Client: The target is a DUF4136 domain-containing protein from an unclassified Wenzhouxiangella, possibly just one domain of it.

Target sequence: MYRCLAVILIATLTACGGTQVRPYGEHYSPTLPGEVEVFYSFPHEEHNKIGAVDVKRYKPGFSKPTVYDAVEKLQEAGAELGAHAVVVVDSQNIDDRVIRVTAEAIRWPD

My starting design, a 68-residue helical minibinder: LLEYLLRRYQGASGPRRAALRRAIRRVLRLARRRGQISQEQFQRPAHALGYDTDVRRAVREVIRALAQ

Folding the sequences together gives this model.
Amino acid sequence: MYRCLAVILIATLTACGGTQVRPYGEHYSPTLPGEVEVFYSFPHEEHNKIGAVDVKRYKPGFSKPTVYDAVEKLQEAGAELGAHAVVVVDSQNIDDRVIRVTAEAIRWPD
Amino acid sequence: LLEYLLRRYQGASGPRRAALRRAIRRVLRLARRRGQISQEQFQRPAHALGYDTDVRRAVREVIRALAQ
Repeated sequence: MYRCLAVILIATLTACGGTQVRPYGEHYSPTLPGEVEVFYSFPHEEHNKIGAVDVKRYKPGFSKPTVYDAVEKLQEAGAELGAHAVVVVDSQNIDDRVIRVTAEAIRWPD
Repeated sequence: LLEYLLRRYQGASGPRRAALRRAIRRVLRLARRRGQISQEQFQRPAHALGYDTDVRRAVREVIRALAQ
């Protein structure tokens, strides 16, 4: 009861908001969002998939958001997982002002 | 430094090419962290390295930007 409650609370904090990250296994120290590379198809260079990222981007105004409007959120979410890069795997406008983007977080081998 | 690494990268293969890619990435990340290049100036050579396509052109764009 004691330790289990602490773990549950930590897990719920990571699920807040429209951004979700799901590590596949090993946890990595966070990287810097501004240094996270963004790919729109998997790179040819050898890489390790370390988790999944799901973000929603709200864009005010009259034009629908695109994947490019979500790039900053993708970088932030990827950095939280410790990613060197994120690879966009799907995107969909939920409505005229919101786009949902899913991506794979990856790291380059050392 | 970046120009030297690019020249060595163009003639490299196998593990040496991989090591040079990592070195070029480290220099690009440092330049980005220091605010010397924009997000787009960072992403273009990163894409080129990831696909191993047009690396010379993309990295030379950064070299020109740093020379300003």

Where does it sit?

Consultant: Its second and third helices lie against the target's strand from Glu37 to Phe39 and the flanking segments. The site includes the acidic Glu35, Glu37 and Glu45, along with exposed backbone. All structures and binding verdicts here are predictions from modeling, with nothing measured.

Client: Taking the best design so far as the parent sequence each time, how does L49I fare?

Consultant: It ranks worse. Leu49, in the binder's third helix, only grazes the target's Glu45, and isoleucine does the same. Contacts don't explain the drop, though a beta-branched side chain may suit the helix less well.

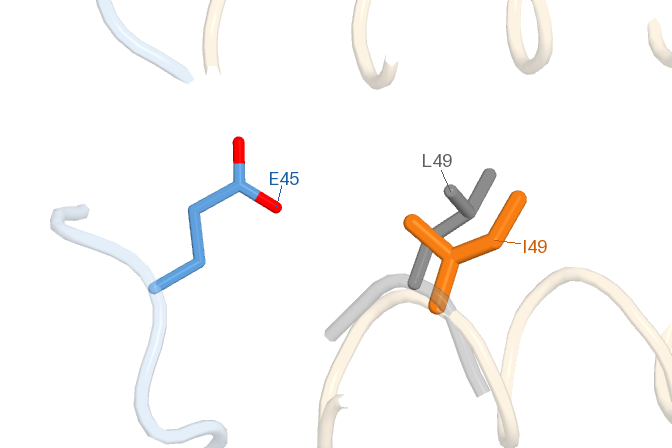
L49I near the target's Glu45, with the old side chain gray, the new one orange and target residues blue. The close-ups each come from a single predicted structure, whose polar contacts are dashed; a bond that most other predictions lack is treated as absent in the text.

Client: What about A46I, in the same helix?

Consultant: That variant is a far poorer predicted binder. Ala46 rests against the target's Glu37, and with isoleucine no reliable bound arrangement emerges. There is probably too little room for a branched side chain.

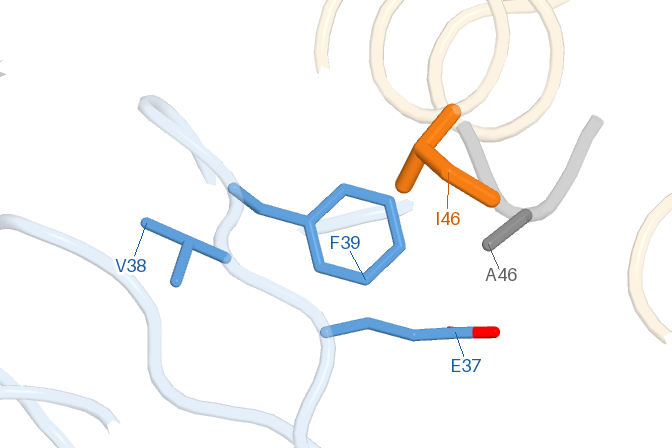
A46I with the target's Glu37, Val38 and Phe39.

Client: And Y51R?

Consultant: It is predicted to diminish binding sharply. The binder's Tyr51 lies against the target's Phe39, Pro43 and His44 and hydrogen-bonds to Ser41 and His44. The arginine variant has no dependable placement, suggesting that a flexible, charged chain cannot replace the flat ring and its hydroxyl.

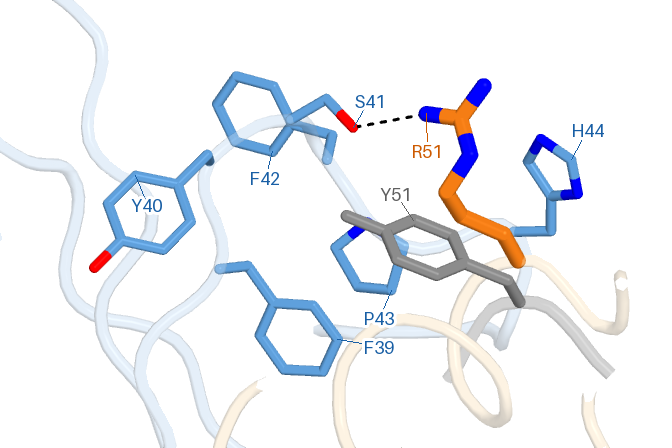
Y51R beside the target's Phe39 through His44.

Client: What does R29K+R33K do in the second helix?

Consultant: It ranks worse. Both arginines touch the target's Glu35, and Arg33 also forms a salt bridge with it and contacts Leu32. Lysines keep the charge, yet the docking becomes uncertain. Arginine's reach or broad tip may matter, but neither edit can be singled out.

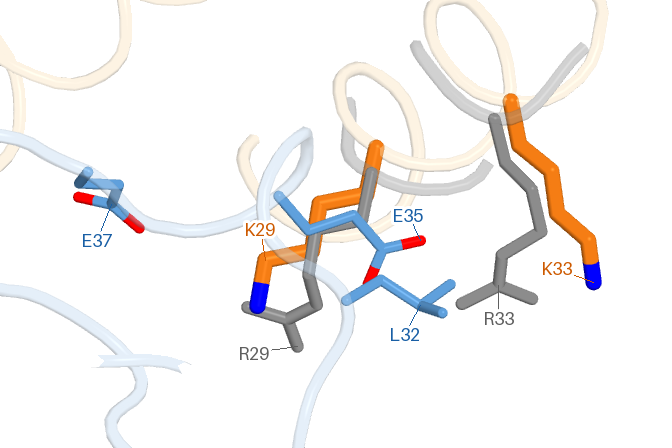
R29K+R33K with the target's Leu32, Glu35 and Glu37.

Client: How about R25A+R29K?

Consultant: This pair ranks far worse, with no trustworthy model of the complex. The binder's Arg25 forms salt bridges with the target's Glu37 and Glu45 and leans on Trp108. Alanine can do none of that, a plausible cause, although Arg29 changes too.

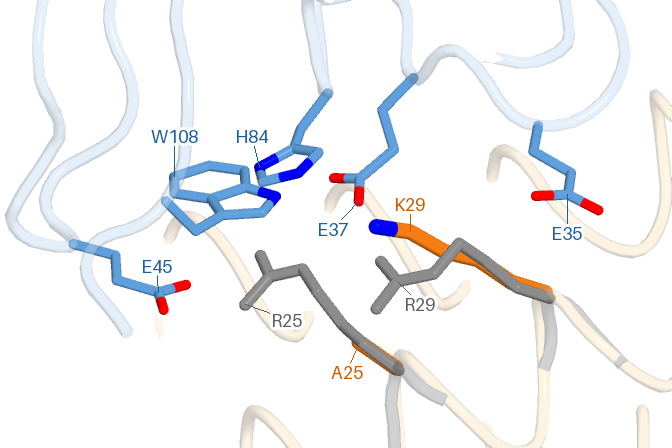
R25A+R29K overlaid on the parent's pose, with the target's Glu35, Glu37, Glu45 and Trp108.

Client: And R25K alone?

Consultant: Predicted binding falls steeply, and the binder finds no convincing position. Positive charge alone appears insufficient. Arginine's flat guanidinium group can span neighboring carboxylates and lie against tryptophan, which lysine's compact amine does less well.

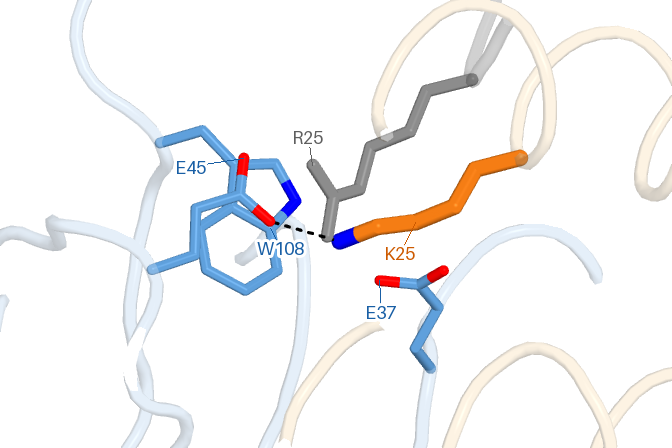
R25K with the target's Glu37, Glu45 and Trp108.

Client: What happens with R60E?

Consultant: It ranks better and joins the parent sequence. Position 60, in the fourth helix, makes no lasting target contact with either residue, and the binder's Arg33 even loses its packing against the target's Glu35. Contacts don't account for the gain; perhaps glutamate improves charge balance in this arginine-rich binder.

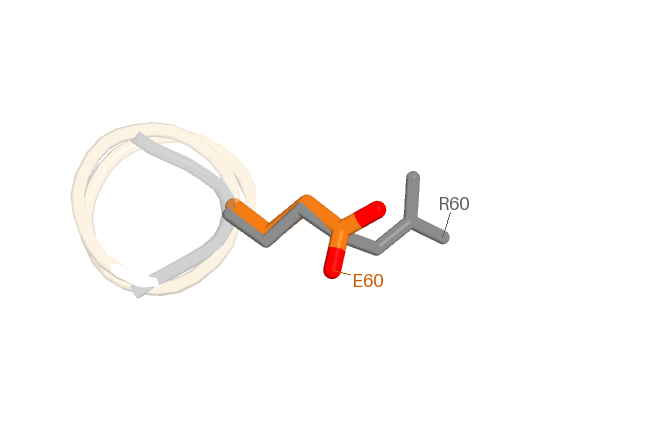
R60E, with no target residue near enough to draw.

Client: How does R25Y+F42Q compare?

Consultant: It is a much poorer predicted binder, without a credible docked structure. Tyrosine cannot make Arg25's salt bridges, while glutamine removes the third-helix ring that covers the target's Glu35 and Glu37. Either loss could contribute.

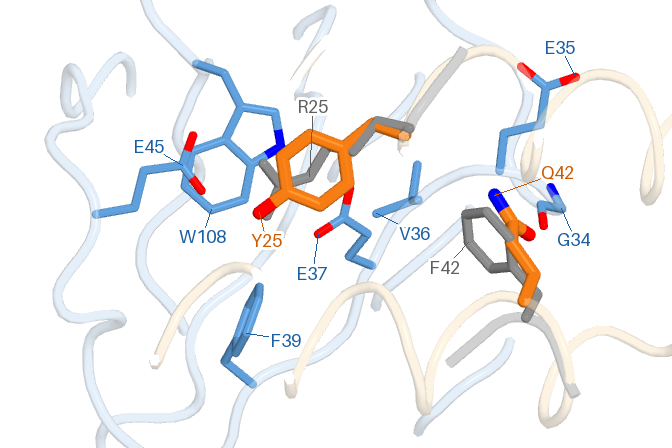
R25Y+F42Q overlaid on the parent's pose, with the target's Glu35, Glu37, Glu45 and Trp108.

Client: And H47Q?

Consultant: It is predicted to boost binding, so it is carried forward. Like histidine, Gln47 hydrogen-bonds to the target's Val38 backbone and touches Phe39. Nearby, the binder's Tyr51 gains a hydrogen bond to the target's Tyr40 backbone while giving up packing against His44. The more flexible glutamine may let that tyrosine settle more favorably.

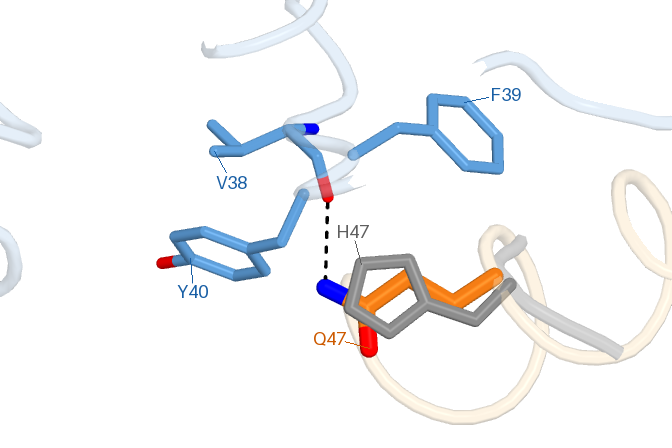
H47Q with the target's Val38, Phe39 and Tyr40.

Client: What comes of R33Y?

Consultant: The variant ranks worse. Tyrosine touches the target's Leu32 but gives up the salt bridge to Glu35, and the binder's Arg32 loses its hydrogen bond to the target's Gly34 backbone. A new salt bridge from the binder's Arg29 to Glu37 apparently doesn't compensate.

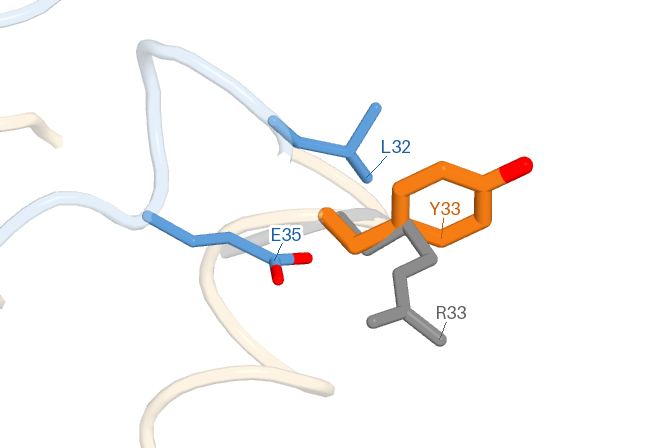
R33Y with the target's Leu32 and Glu35.

Client: How about F42I?

Consultant: It ranks far worse, and its placement is unresolved. The binder's Phe42 spreads across the target's Glu35 and Glu37. Isoleucine is also hydrophobic, but its shorter, branched shape probably cannot cover the same surface.

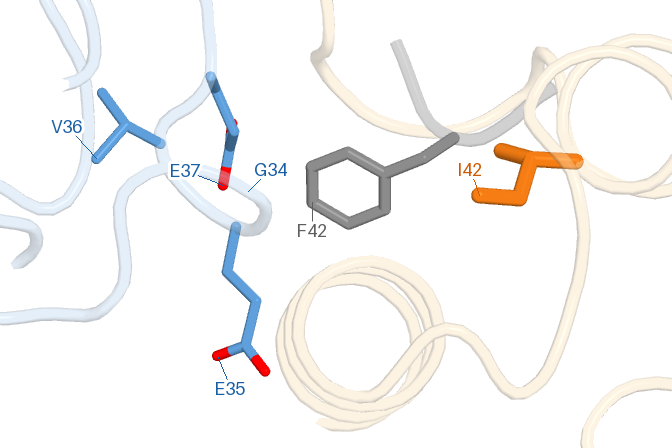
F42I overlaid on the parent's pose, with the target's Gly34 through Glu37.

Client: And R25L?

Consultant: Leucine is predicted to diminish binding greatly, leaving no reliable complex. It offers a hydrophobic surface for the target's Trp108 but nothing to pair with Glu37 or Glu45. Together with the lysine result, this suggests the position needs both arginine's charge and its shape.

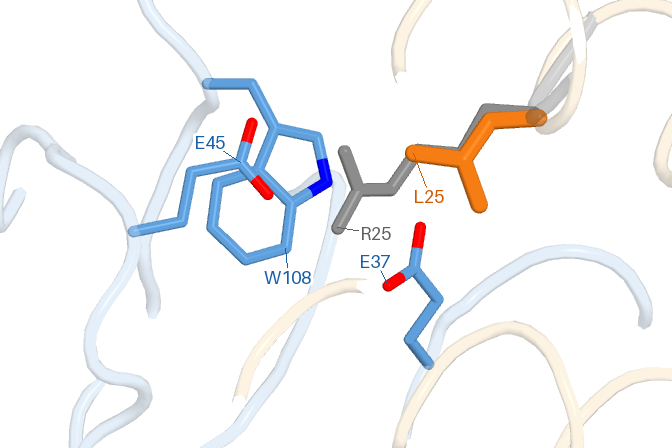
R25L overlaid on the parent's pose, with the target's Glu37, Glu45 and Trp108.

Client: What does Q39G+T53V give?

Consultant: A better predicted binder, and both edits enter the parent sequence. Glycine removes the third helix's hydrogen bond from Gln39 to the target's Gln75, and the binder's Gln43 stops packing against the target's Val38. Loop position 53 has no persistent target contact before or after. These changes don't explain the improvement, and neither edit can take the credit alone.

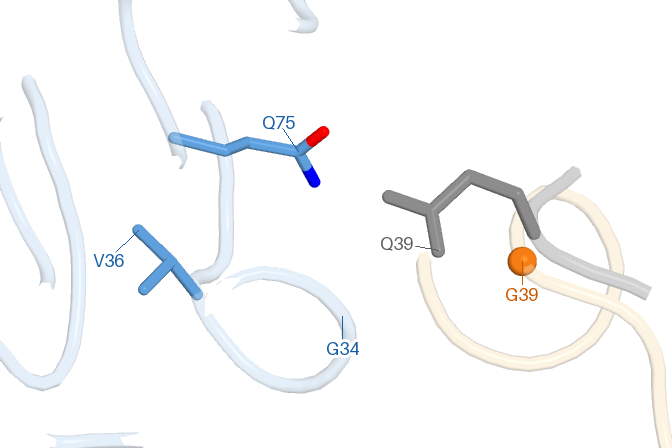
Q39G with the target's Gly34, Val36 and Gln75.

Client: What about Q47H on this parent?

Consultant: Restoring histidine ranks worse. Its own contacts with the target's Val38 and Phe39 match glutamine's, but the binder's Tyr51 loses the hydrogen bond to Tyr40's backbone. That supports the inference that glutamine helps through its neighbor.

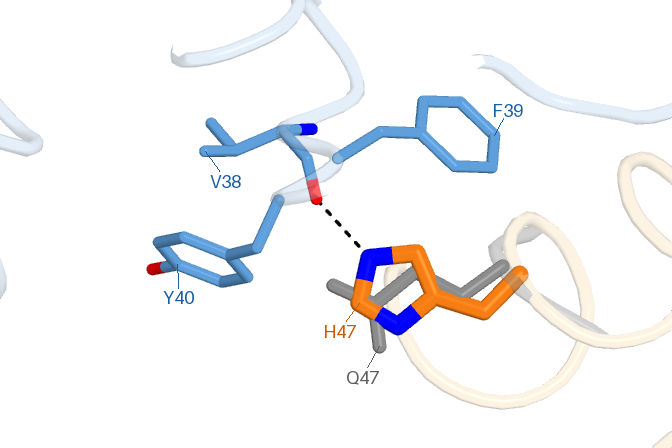
Q47H with the target's Val38, Phe39 and Tyr40.

Client: And F42W?

Consultant: It is a far poorer predicted binder. Tryptophan keeps the contacts with the target's Glu35 and Glu37 and adds a hydrogen bond to Glu35's backbone, while the binder's Gln43 touches Val38 again. In the second helix, however, Arg21 loses its salt bridge to Glu45, and Arg25 and Arg33 stop packing against Glu37 and Leu32, respectively. The larger ring may push that helix out of position.

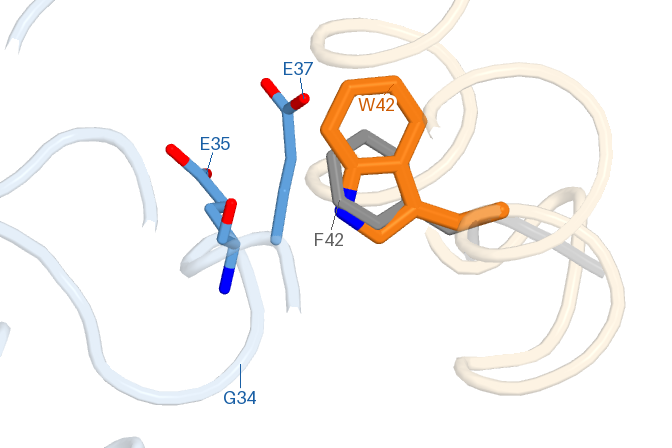
F42W with the target's Gly34, Glu35 and Glu37.

Client: How does R25K fare on the current parent?

Consultant: It again ranks far worse, with no well-defined binding mode. The edits accumulated elsewhere don't appear to relieve the need for arginine between the target's Glu37 and Glu45.

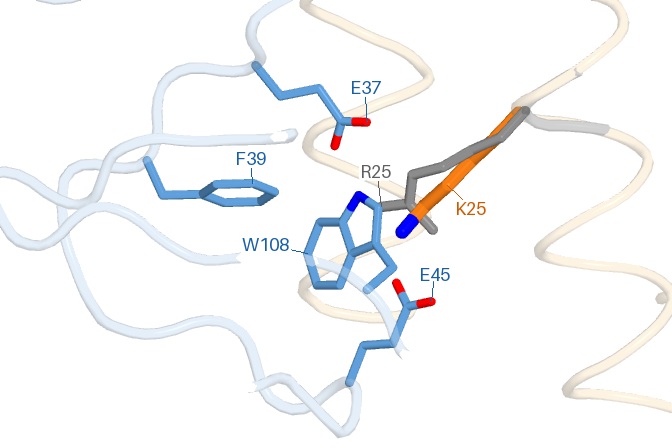
R25K overlaid on the parent's pose, with the target's Glu37, Phe39, Glu45 and Trp108.

Client: What about A46S?

Consultant: Serine is predicted to diminish binding. It still touches the target's Glu37, but the salt bridge between the binder's Arg21 and the target's Glu45 disappears. Given the isoleucine result, this spot seems to favor something both small and nonpolar; serine is also a weaker helix former than alanine.

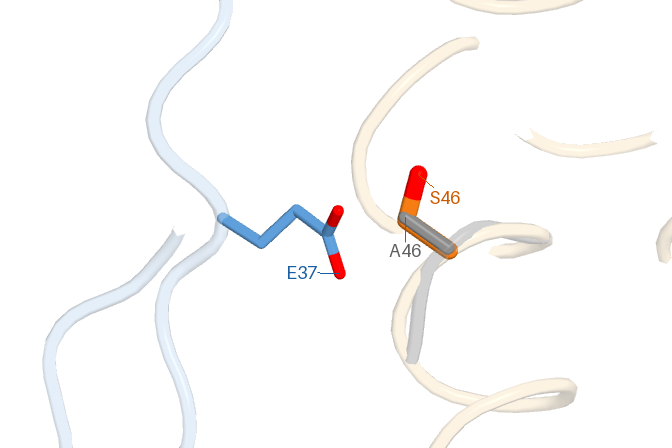
A46S with the target's Glu37.

Client: And G50Y?

Consultant: That ranks far worse. The binder's Gly50 makes backbone-to-backbone hydrogen bonds with the target's His44 and Glu45, whereas the tyrosine variant cannot be placed with confidence. So close an approach probably leaves no space for a ring, and the bend here may also favor glycine.

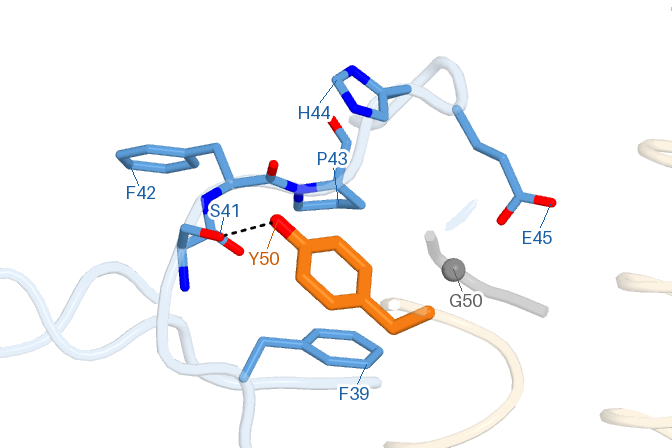
G50Y with the target's Phe39 and Ser41 through Glu45.

Client: What does L49M do?

Consultant: It ranks better and is kept. Methionine only brushes the target's Glu45, as leucine does, so contacts offer no explanation. With isoleucine ranking worse here, an unbranched chain may simply fit the helix more comfortably.

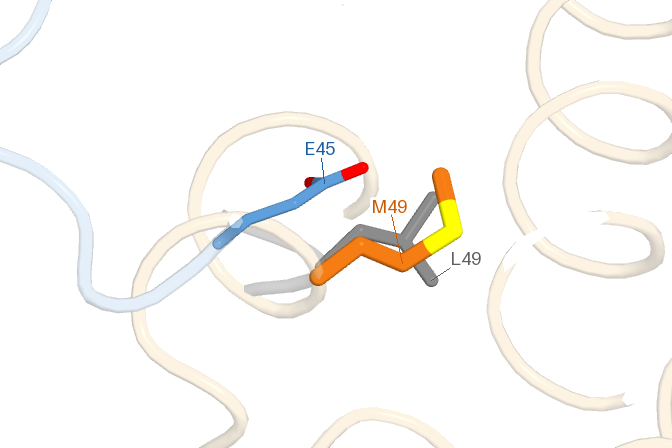
L49M near the target's Glu45.

Client: Which design comes out best overall?

Consultant: The one carrying Q39G+H47Q+L49M+T53V+R60E. It ranks far better than the start, and its interface is predicted with confidence.

Final sequence: LLEYLLRRYQGASGPRRAALRRAIRRVLRLARRRGQISGEQFQRPAQAMGYDVDVRRAVEEVIRALAQ

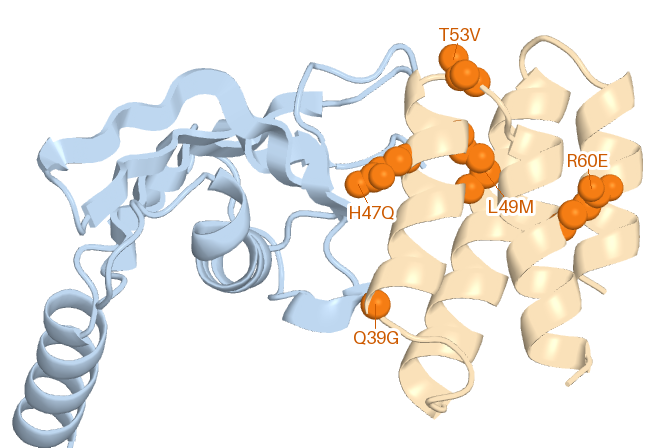
The final complex, with the target pale blue, the binder pale orange and side chains that differ from the start as orange spheres.

Client: So what does this target want from a binder?

Consultant: The predictions favor arginines facing its acidic patch. Binder Arg25 is the clearest case, bridging Glu37 and Glu45 beside Trp108, with lysine and leucine both ranking far worse. Arg33 pairs with Glu35 and is preferred to tyrosine. Arg21, Arg22, Arg29 and Arg32 add contacts, though none is varied alone.

Along the third helix, the models favor close fit and hydrogen bonds to the target's backbone: phenylalanine at 42 over Glu35 and Glu37, alanine at 46 against Glu37, glutamine at 47 reaching Val38, glycine at 50 beside His44 and Glu45, and tyrosine at 51 against Phe39 and the following loop. Gln43, never varied, also bonds to that backbone. Away from the main contacts, Met49, Glu60 and the Gly39 and Val53 pair are favored for less clear reasons.

For predicted binding, avoid trading the interface arginines for lysines, adding bulk at 46 or 50, putting serine at 46, reshaping the side chain at 42 or replacing the ring at 51 with arginine.